The target is a DUF4296 domain-containing protein from Bacteroidota.

Target sequence: MRKSLVFSLWCLAALLFSCGEKVKEQPSLSNEKISHIMADLFTAEAATNGLSGYPKDSLMQVYFKQVLDMHGVSKEEYEKDLRLISNDLPRMEAIVKNAEALLSPEKKEENTENK

Starting binder sequence: SKEDEKLLILYRIIKLQVKIVRFVRKFIKEKAEEAEEGDEEVEEEIAKVISIAQTLLEILDTIVEIVVNQ

Predicted structure:
Amino acid sequence: MRKSLVFSLWCLAALLFSCGEKVKEQPSLSNEKISHIMADLFTAEAATNGLSGYPKDSLMQVYFKQVLDMHGVSKEEYEKDLRLISNDLPRMEAIVKNAEALLSPEKKEENTENK
Amino acid sequence: SKEDEKLLILYRIIKLQVKIVRFVRKFIKEKAEEAEEGDEEVEEEIAKVISIAQTLLEILDTIVEIVVNQ
């Protein structure tokens, strides 16, 4: 009982630490800004549903540019920030969760996504 | 363009990393609820899944570095 719970917590912690090396550099964009951009990208990706392969990739690249332009963020800047958060799994998960919350029914004035 | 492709790859890698973490968390929670008394077979199964997930996440981190530094 207690061994199973302690083992589970230890294993979960090891997973997070093993992939989350110390990030020497912080992203230039705030977590909130990164999350808002990502929420818009989720919506744009949903608009590509029904496509697959190269056509989906091509359209998604166009939407990526449009979303970044709307937020006044360069591709280079966002690429750097995505790289930095990919090395910080707890922060990355929080950013993605926040982006999903922005699309939730409670804040759905601008979108219609379920839950 | 190459920058557009990098961004799309990074975006997809991040979503995959989050899916892996969420799957492992759900798996551990469900197995812990099924374990009646600290079943050692369940603990071994959890350790294997976490080991596999750690390997996958390390591979994805390496891919990110390759994509960014190419």

All structures and binding effects described here were computed, and none was measured.

The first mutant combined p.Leu8Val, p.Val21Trp and p.Arg22Gly, and predicted affinity decreased. In the binder's first helix, Val8 kept contact with target Met60 but traded Asp57 for Gln61 and Phe64. Trp21 reached target Leu16 and Leu89 and hydrogen-bonded to Glu93, while Gly22 gave up the salt bridge to target Glu100. Losing that charge pair and putting flexible glycine in a helix may have outweighed the tryptophan's new contacts. The starting design stayed in place.

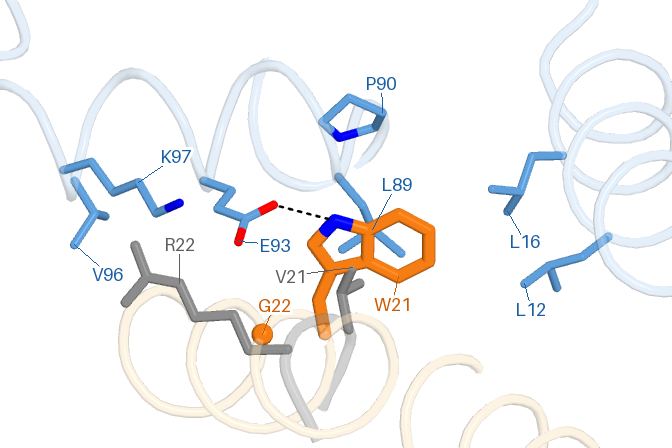
Binder edits p.Val21Trp and p.Arg22Gly near target Leu16, Leu89 and Glu93, with old side chains in gray, new ones in orange and target residues in blue. Each close-up shows one of several predicted models, with close polar atoms joined by dashes; some don't hold up in repeat predictions, and the text doesn't count them.

Together, p.Asp4Gln, p.Ile28Leu and p.Glu36Leu were predicted to impair binding severely. The mutant could not be placed reliably on the target. Binder Asp4 had rested against target Gln61 and formed a salt bridge with Lys75, which neutral glutamine cannot do. Ile28 and the loop residue Glu36 had no stable target contacts, so the lost charge was the most visible suspect, though effects on the binder's fold were also possible.

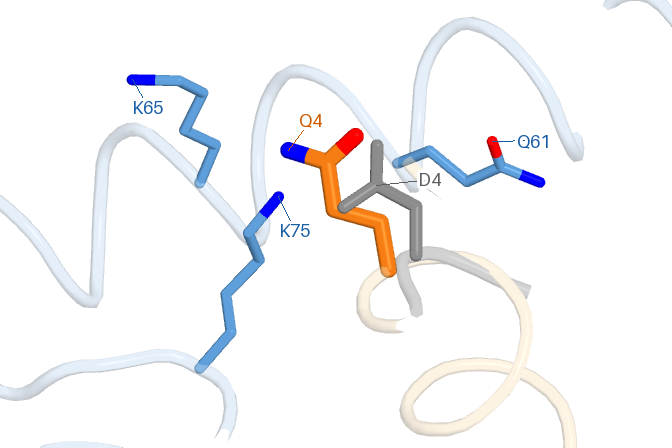
The p.Asp4Gln edit, overlaid on the earlier pose, beside target Gln61 and Lys75.

With p.Ala32Leu and p.Asp61Gln, the binder was predicted to bind more tightly. Ala32 had made no lasting contact, whereas the longer leucine reached Ser8 in the target's N-terminal helix. On the binder's second helix, Asp61 had only grazed target Ser86 and Asn87, but Gln61 hydrogen-bonded to the backbone of Cys19 and Ser86. Glutamine is longer than aspartate and can donate hydrogen bonds, which probably suited that spot. Both edits were carried forward in the new best design so far.

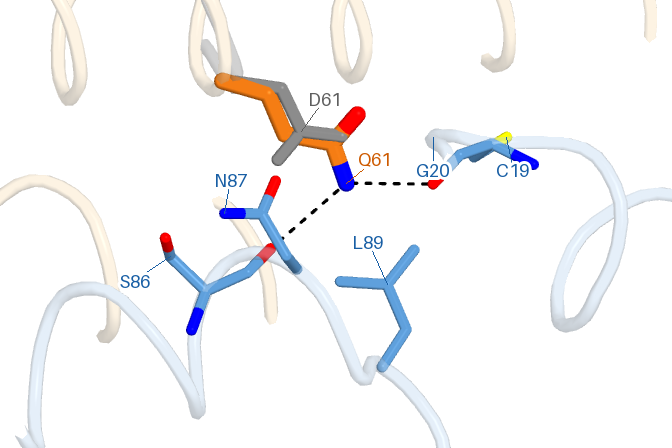
The p.Asp61Gln edit among target Cys19, Ser86 and Asn87.

The pair p.Arg12Glu and p.Lys15Ser was expected to reduce affinity sharply. Binder Arg12 had formed a salt bridge with target Asp57, and Lys15 had formed one with Glu45 while lying against Phe42. Neither replacement held a contact. This face of the target is acidic, so removing the positive charges and adding a negative one plausibly replaced attraction with repulsion. The pair was discarded.

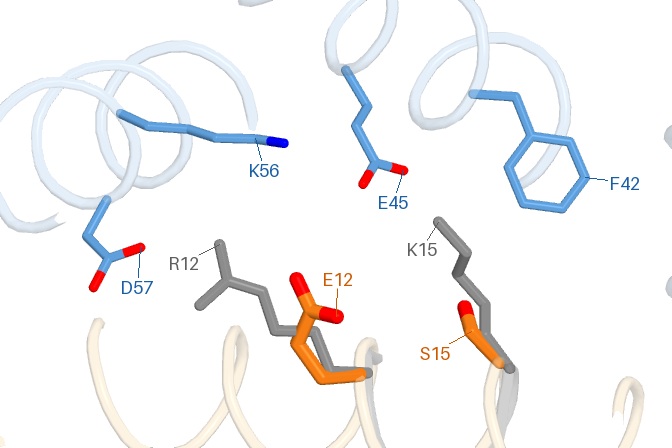
The p.Arg12Glu and p.Lys15Ser edits opposite target Phe42, Glu45 and Asp57.

Predicted affinity increased with p.Glu3Gln, p.Val21Leu and p.Glu58Lys. Binder Glu3 had sat close to the like-charged target Glu76, and neutral Gln3 settled against Lys75 and Glu76, presumably relieving repulsion. Leu21 contacted target Leu15 where valine had contacted Leu16, while Lys58 just brushed Ser18. Their separate contributions could not be resolved, and all three entered the best design so far.

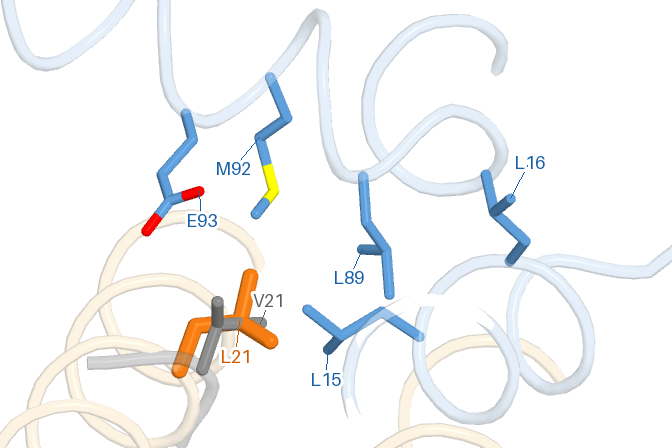
The p.Val21Leu edit near target Leu15, Leu16 and Leu89.

A mutant carrying p.Gln3Leu, p.Asp4Glu and p.Arg12Met was expected to hurt binding badly. It had no dependable bound structure, leaving only the old contacts as a guide. Methionine could not replace binder Arg12's salt bridge to target Asp57, and Leu3 put a greasy side chain where glutamine had met target Lys75 and Glu76. Glu4 kept its charge, though its extra length may have fitted Lys75 less well. None was retained.

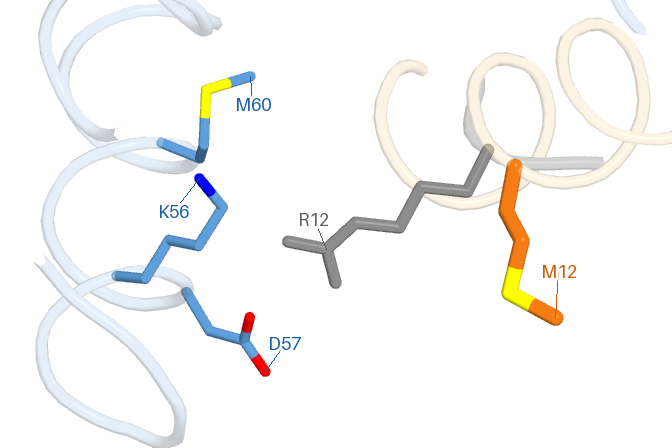
The p.Arg12Met edit, overlaid on the earlier pose, near target Asp57 and Met60.

The edits p.Arg12Lys and p.Ile14Ala were predicted to weaken binding. Binder Lys12 preserved the salt bridge to target Asp57. Ile14, however, had filled a hydrophobic patch of target Leu82, Ile85 and Met92, and alanine reached only Met92. The lost packing was the likelier cause, although lysine was never tried alone, and both edits were dropped.

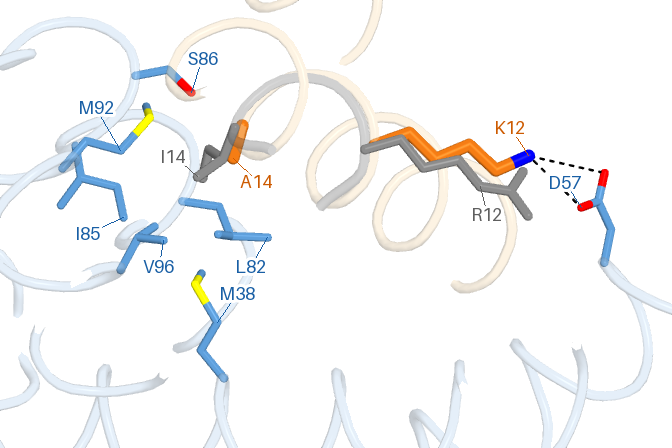
The p.Ile14Ala and p.Arg12Lys edits with target Leu82, Ile85, Met92 and Asp57.

Combining p.Leu7Ala, p.Leu21Tyr and p.Glu43Gln produced a large decrease in predicted affinity. No binding mode could be assigned with confidence. Binder Leu7 had nestled among target Phe64, Lys75, Tyr78 and Glu79, a space alanine would leave mostly empty. Tyrosine may also have been too bulky where Leu21 met target Leu15, and Gln43 altered a second-helix residue that had touched target Phe7. The best design so far was unchanged.

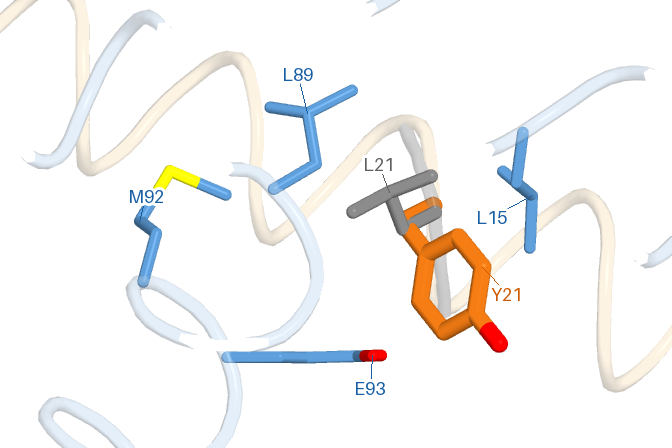
The p.Leu21Tyr edit, overlaid on the earlier pose, among target Leu15, Leu89 and Glu93.

The binder was predicted to bind far more weakly with p.Leu10Ile, p.Arg22Ile and p.Gly38Pro, so these were set aside. Ile10 kept leucine's contacts with target Glu79 and Leu82, but Ile22 lost the salt bridge to Glu100, and binder Tyr11 stopped packing against target Glu45. Pro38, like the glycine before it, only skimmed the target's N-terminal helix. Proline may have strained the binder's loop, since the contact changes did not clearly account for so large a drop.

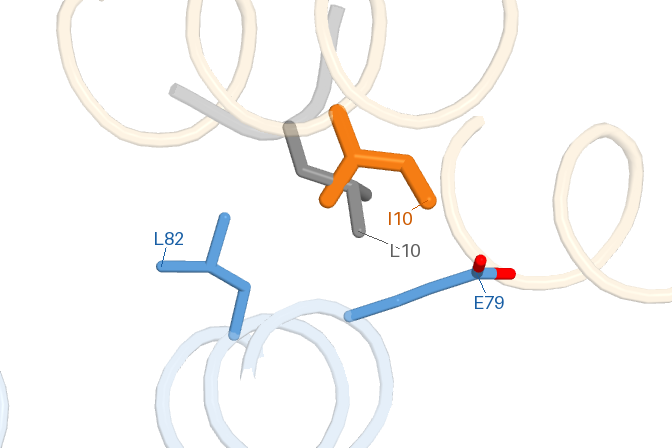
The p.Leu10Ile edit against target Glu79 and Leu82.

The set p.Gln17Met, p.Arg25Lys and p.Ile59Ser was expected to enhance affinity. Binder Met17 gave up glutamine's hydrogen bond to the backbone of target Ser86 but stayed against Ser86 and Met92, where a nonpolar side chain may be easier to bury. Lys25 kept the salt bridge to target Glu93 and added contact with Leu12. Position 59 had no persistent target contact before or after. All three joined the best design so far, with no way to credit just one.

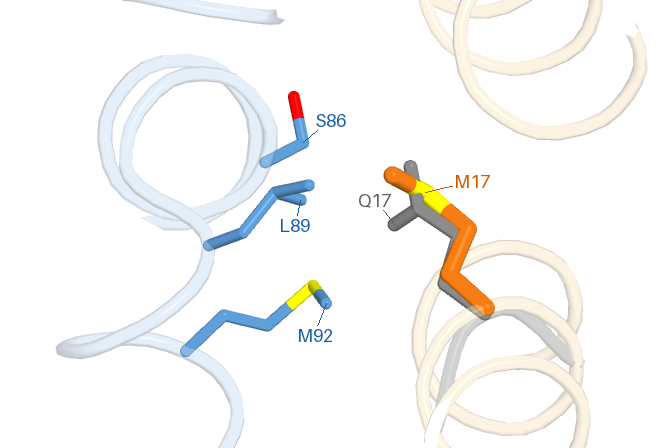
The p.Gln17Met edit beside target Ser86, Leu89 and Met92.

Predicted affinity fell with p.Arg12His, p.Val18Trp and p.Lys58Ser. Binder His12 lost the salt bridge to target Asp57, and Ser58 lost lysine's contact with Cys19. Trp18 spread over target Glu93, Val96 and Lys97 and hydrogen-bonded to Glu100, but it left Met92, which valine had touched. Binder Ile14 also came away from target Ile85. The larger side chain's extra contacts evidently did not offset the losses, and the mutant was not kept.

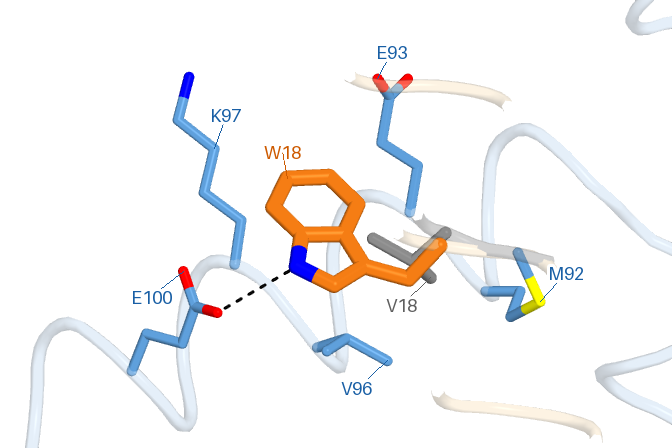
The p.Val18Trp edit with target Met92, Glu93, Val96, Lys97 and Glu100.

Introducing p.Lys6Arg and p.Leu32Phe left predicted affinity essentially unchanged. Binder Arg6 formed a salt bridge with target Glu79, which lysine had scarcely reached. Phe32 lay on target Ser4 and Leu5, just as leucine did in the best design so far. The contacts did not explain why the new salt bridge brought no net benefit, and neither edit was adopted.

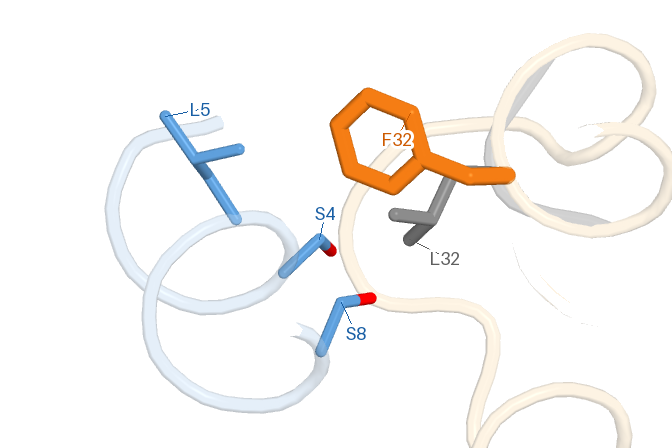
The p.Leu32Phe edit next to target Ser4, Leu5 and Ser8.

The edits p.Leu7Met, p.Glu37Lys and p.Ile50Glu were expected to hurt binding. Binder Met7 retained target Phe64 and Lys75 but exchanged Tyr78 and Glu79 for Leu68. Lys37 in the loop lost contact with target Met1, and Glu50 lost isoleucine's packing against Cys11 and Leu15. A charge is a poor match for that hydrophobic stretch, which may explain why binder Leu21, Leu32 and Glu43 also lost contacts along the target's N-terminal helix. These edits went no further.

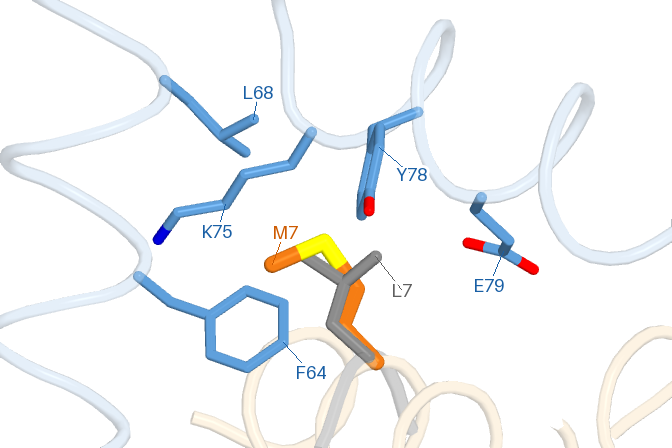
The p.Leu7Met edit among target Phe64, Leu68, Lys75, Tyr78 and Glu79.

A steep fall in predicted affinity followed p.Leu7Arg, p.Ala53Pro and p.Leu57Pro. The modelled complex was too uncertain to yield contacts. Binder Ala53 and Leu57 had both rested on target Leu15, and prolines there would probably disrupt the second helix. Arg7 meanwhile brought a charge into the site by target Phe64 and Tyr78 that leucine had filled. Any of these could have been enough, and none was carried forward.

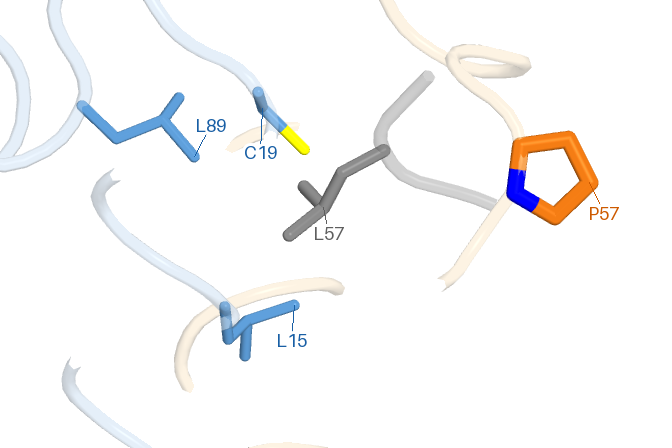
The p.Leu57Pro edit, overlaid on the earlier pose, near target Leu15 and Cys19.

The combination of p.Leu21Thr, p.Leu57Glu and p.Lys58Glu was predicted to impair binding greatly. No trustworthy pose emerged. Binder Leu21 had contacted target Leu15, Leu16 and Glu93, Leu57 had also met Leu15, and Lys58 had lain against Cys19. A small polar residue and two acidic ones likely spoiled the nonpolar surface that held this target helix, and the earlier residues stayed.

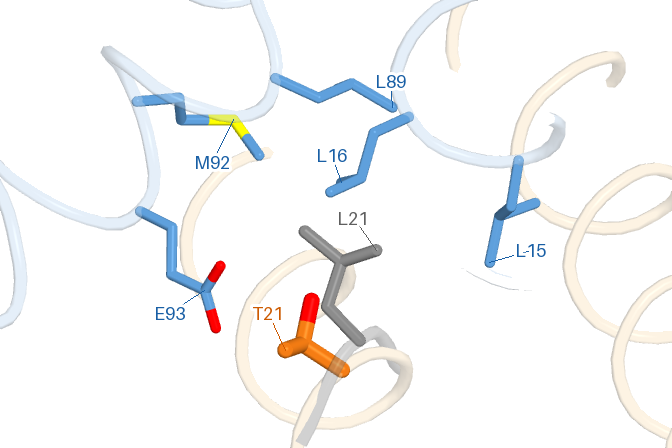
The p.Leu21Thr edit, overlaid on the earlier pose, with target Leu15, Leu16 and Glu93.

With p.Tyr11Met, p.Gln54Ile and p.Gln61His, the binder was predicted to bind much more weakly. Binder Tyr11 had packed against target Leu41, Phe42, Glu45 and Phe64, hydrogen-bonding to Glu45 and the Leu41 backbone. Methionine, with neither ring nor hydroxyl, kept only the packing on Leu41 and Phe42. Ile54 lost glutamine's contact with target Leu15 and hydrogen bond to Ser18, while His61 still bonded to Ser86 but no longer to Cys19. The loss was probably shared among these sites.

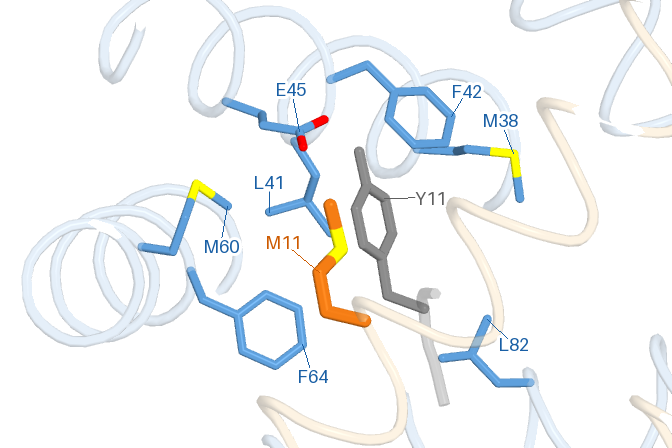
The p.Tyr11Met edit among target Leu41, Phe42, Glu45 and Phe64.

The best design overall carried p.Glu3Gln, p.Gln17Met, p.Val21Leu, p.Arg25Lys, p.Ala32Leu, p.Glu58Lys, p.Ile59Ser and p.Asp61Gln. It was predicted to bind far more tightly than the start, with a confidently modelled interface.

Final binder sequence: SKQDEKLLILYRIIKLMVKILRFVKKFIKEKLEEAEEGDEEVEEEIAKVISIAQTLLKSLQTIVEIVVNQ

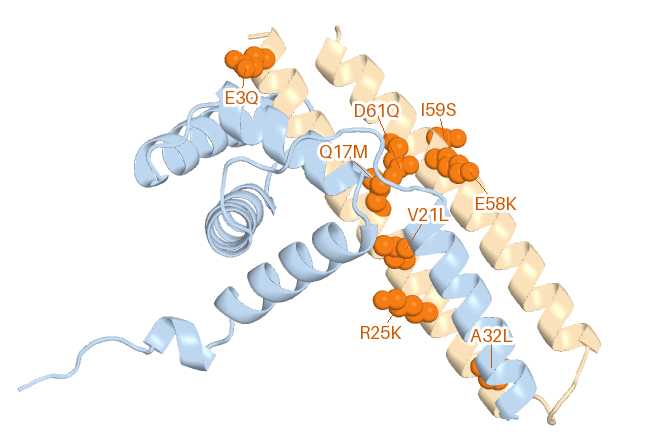
The whole final complex, with the target in pale blue, the binder in pale orange and side chains that differ from the start as orange spheres.

The predictions favored a first binder helix with a well-fitted hydrophobic face, although every mutant changed several residues, so single-position preferences remain inferences. That face used Leu7 against target Phe64 and Tyr78, Ile14 against Leu82, Ile85 and Met92, and Met17 and Val18 against Met92. Tyr11 supplied both an aromatic ring and a hydroxyl at target Leu41, Phe42 and Glu45. Around this core they favored complementary charges: binder Asp4 for target Lys75, and basic residues at 12, 15, 22 and 25 for target Asp57, Glu45, Glu100 and Glu93. Neutral glutamine suited binder position 3, next to target Glu76.

They also favored gripping the target's N-terminal helix with binder Leu21, Ile50, Ala53 and Leu57 around Leu15, and with a large hydrophobic residue at 32. Binder Gln54 and Gln61 added hydrogen bonds to target Ser18 and to the backbone of Cys19 and Ser86. The predictions argued against removing the salt bridges, shrinking Leu7 or Ile14, crowding positions 18 and 21 with aromatic rings, placing acidic residues against target Leu15, and putting proline in the second helix.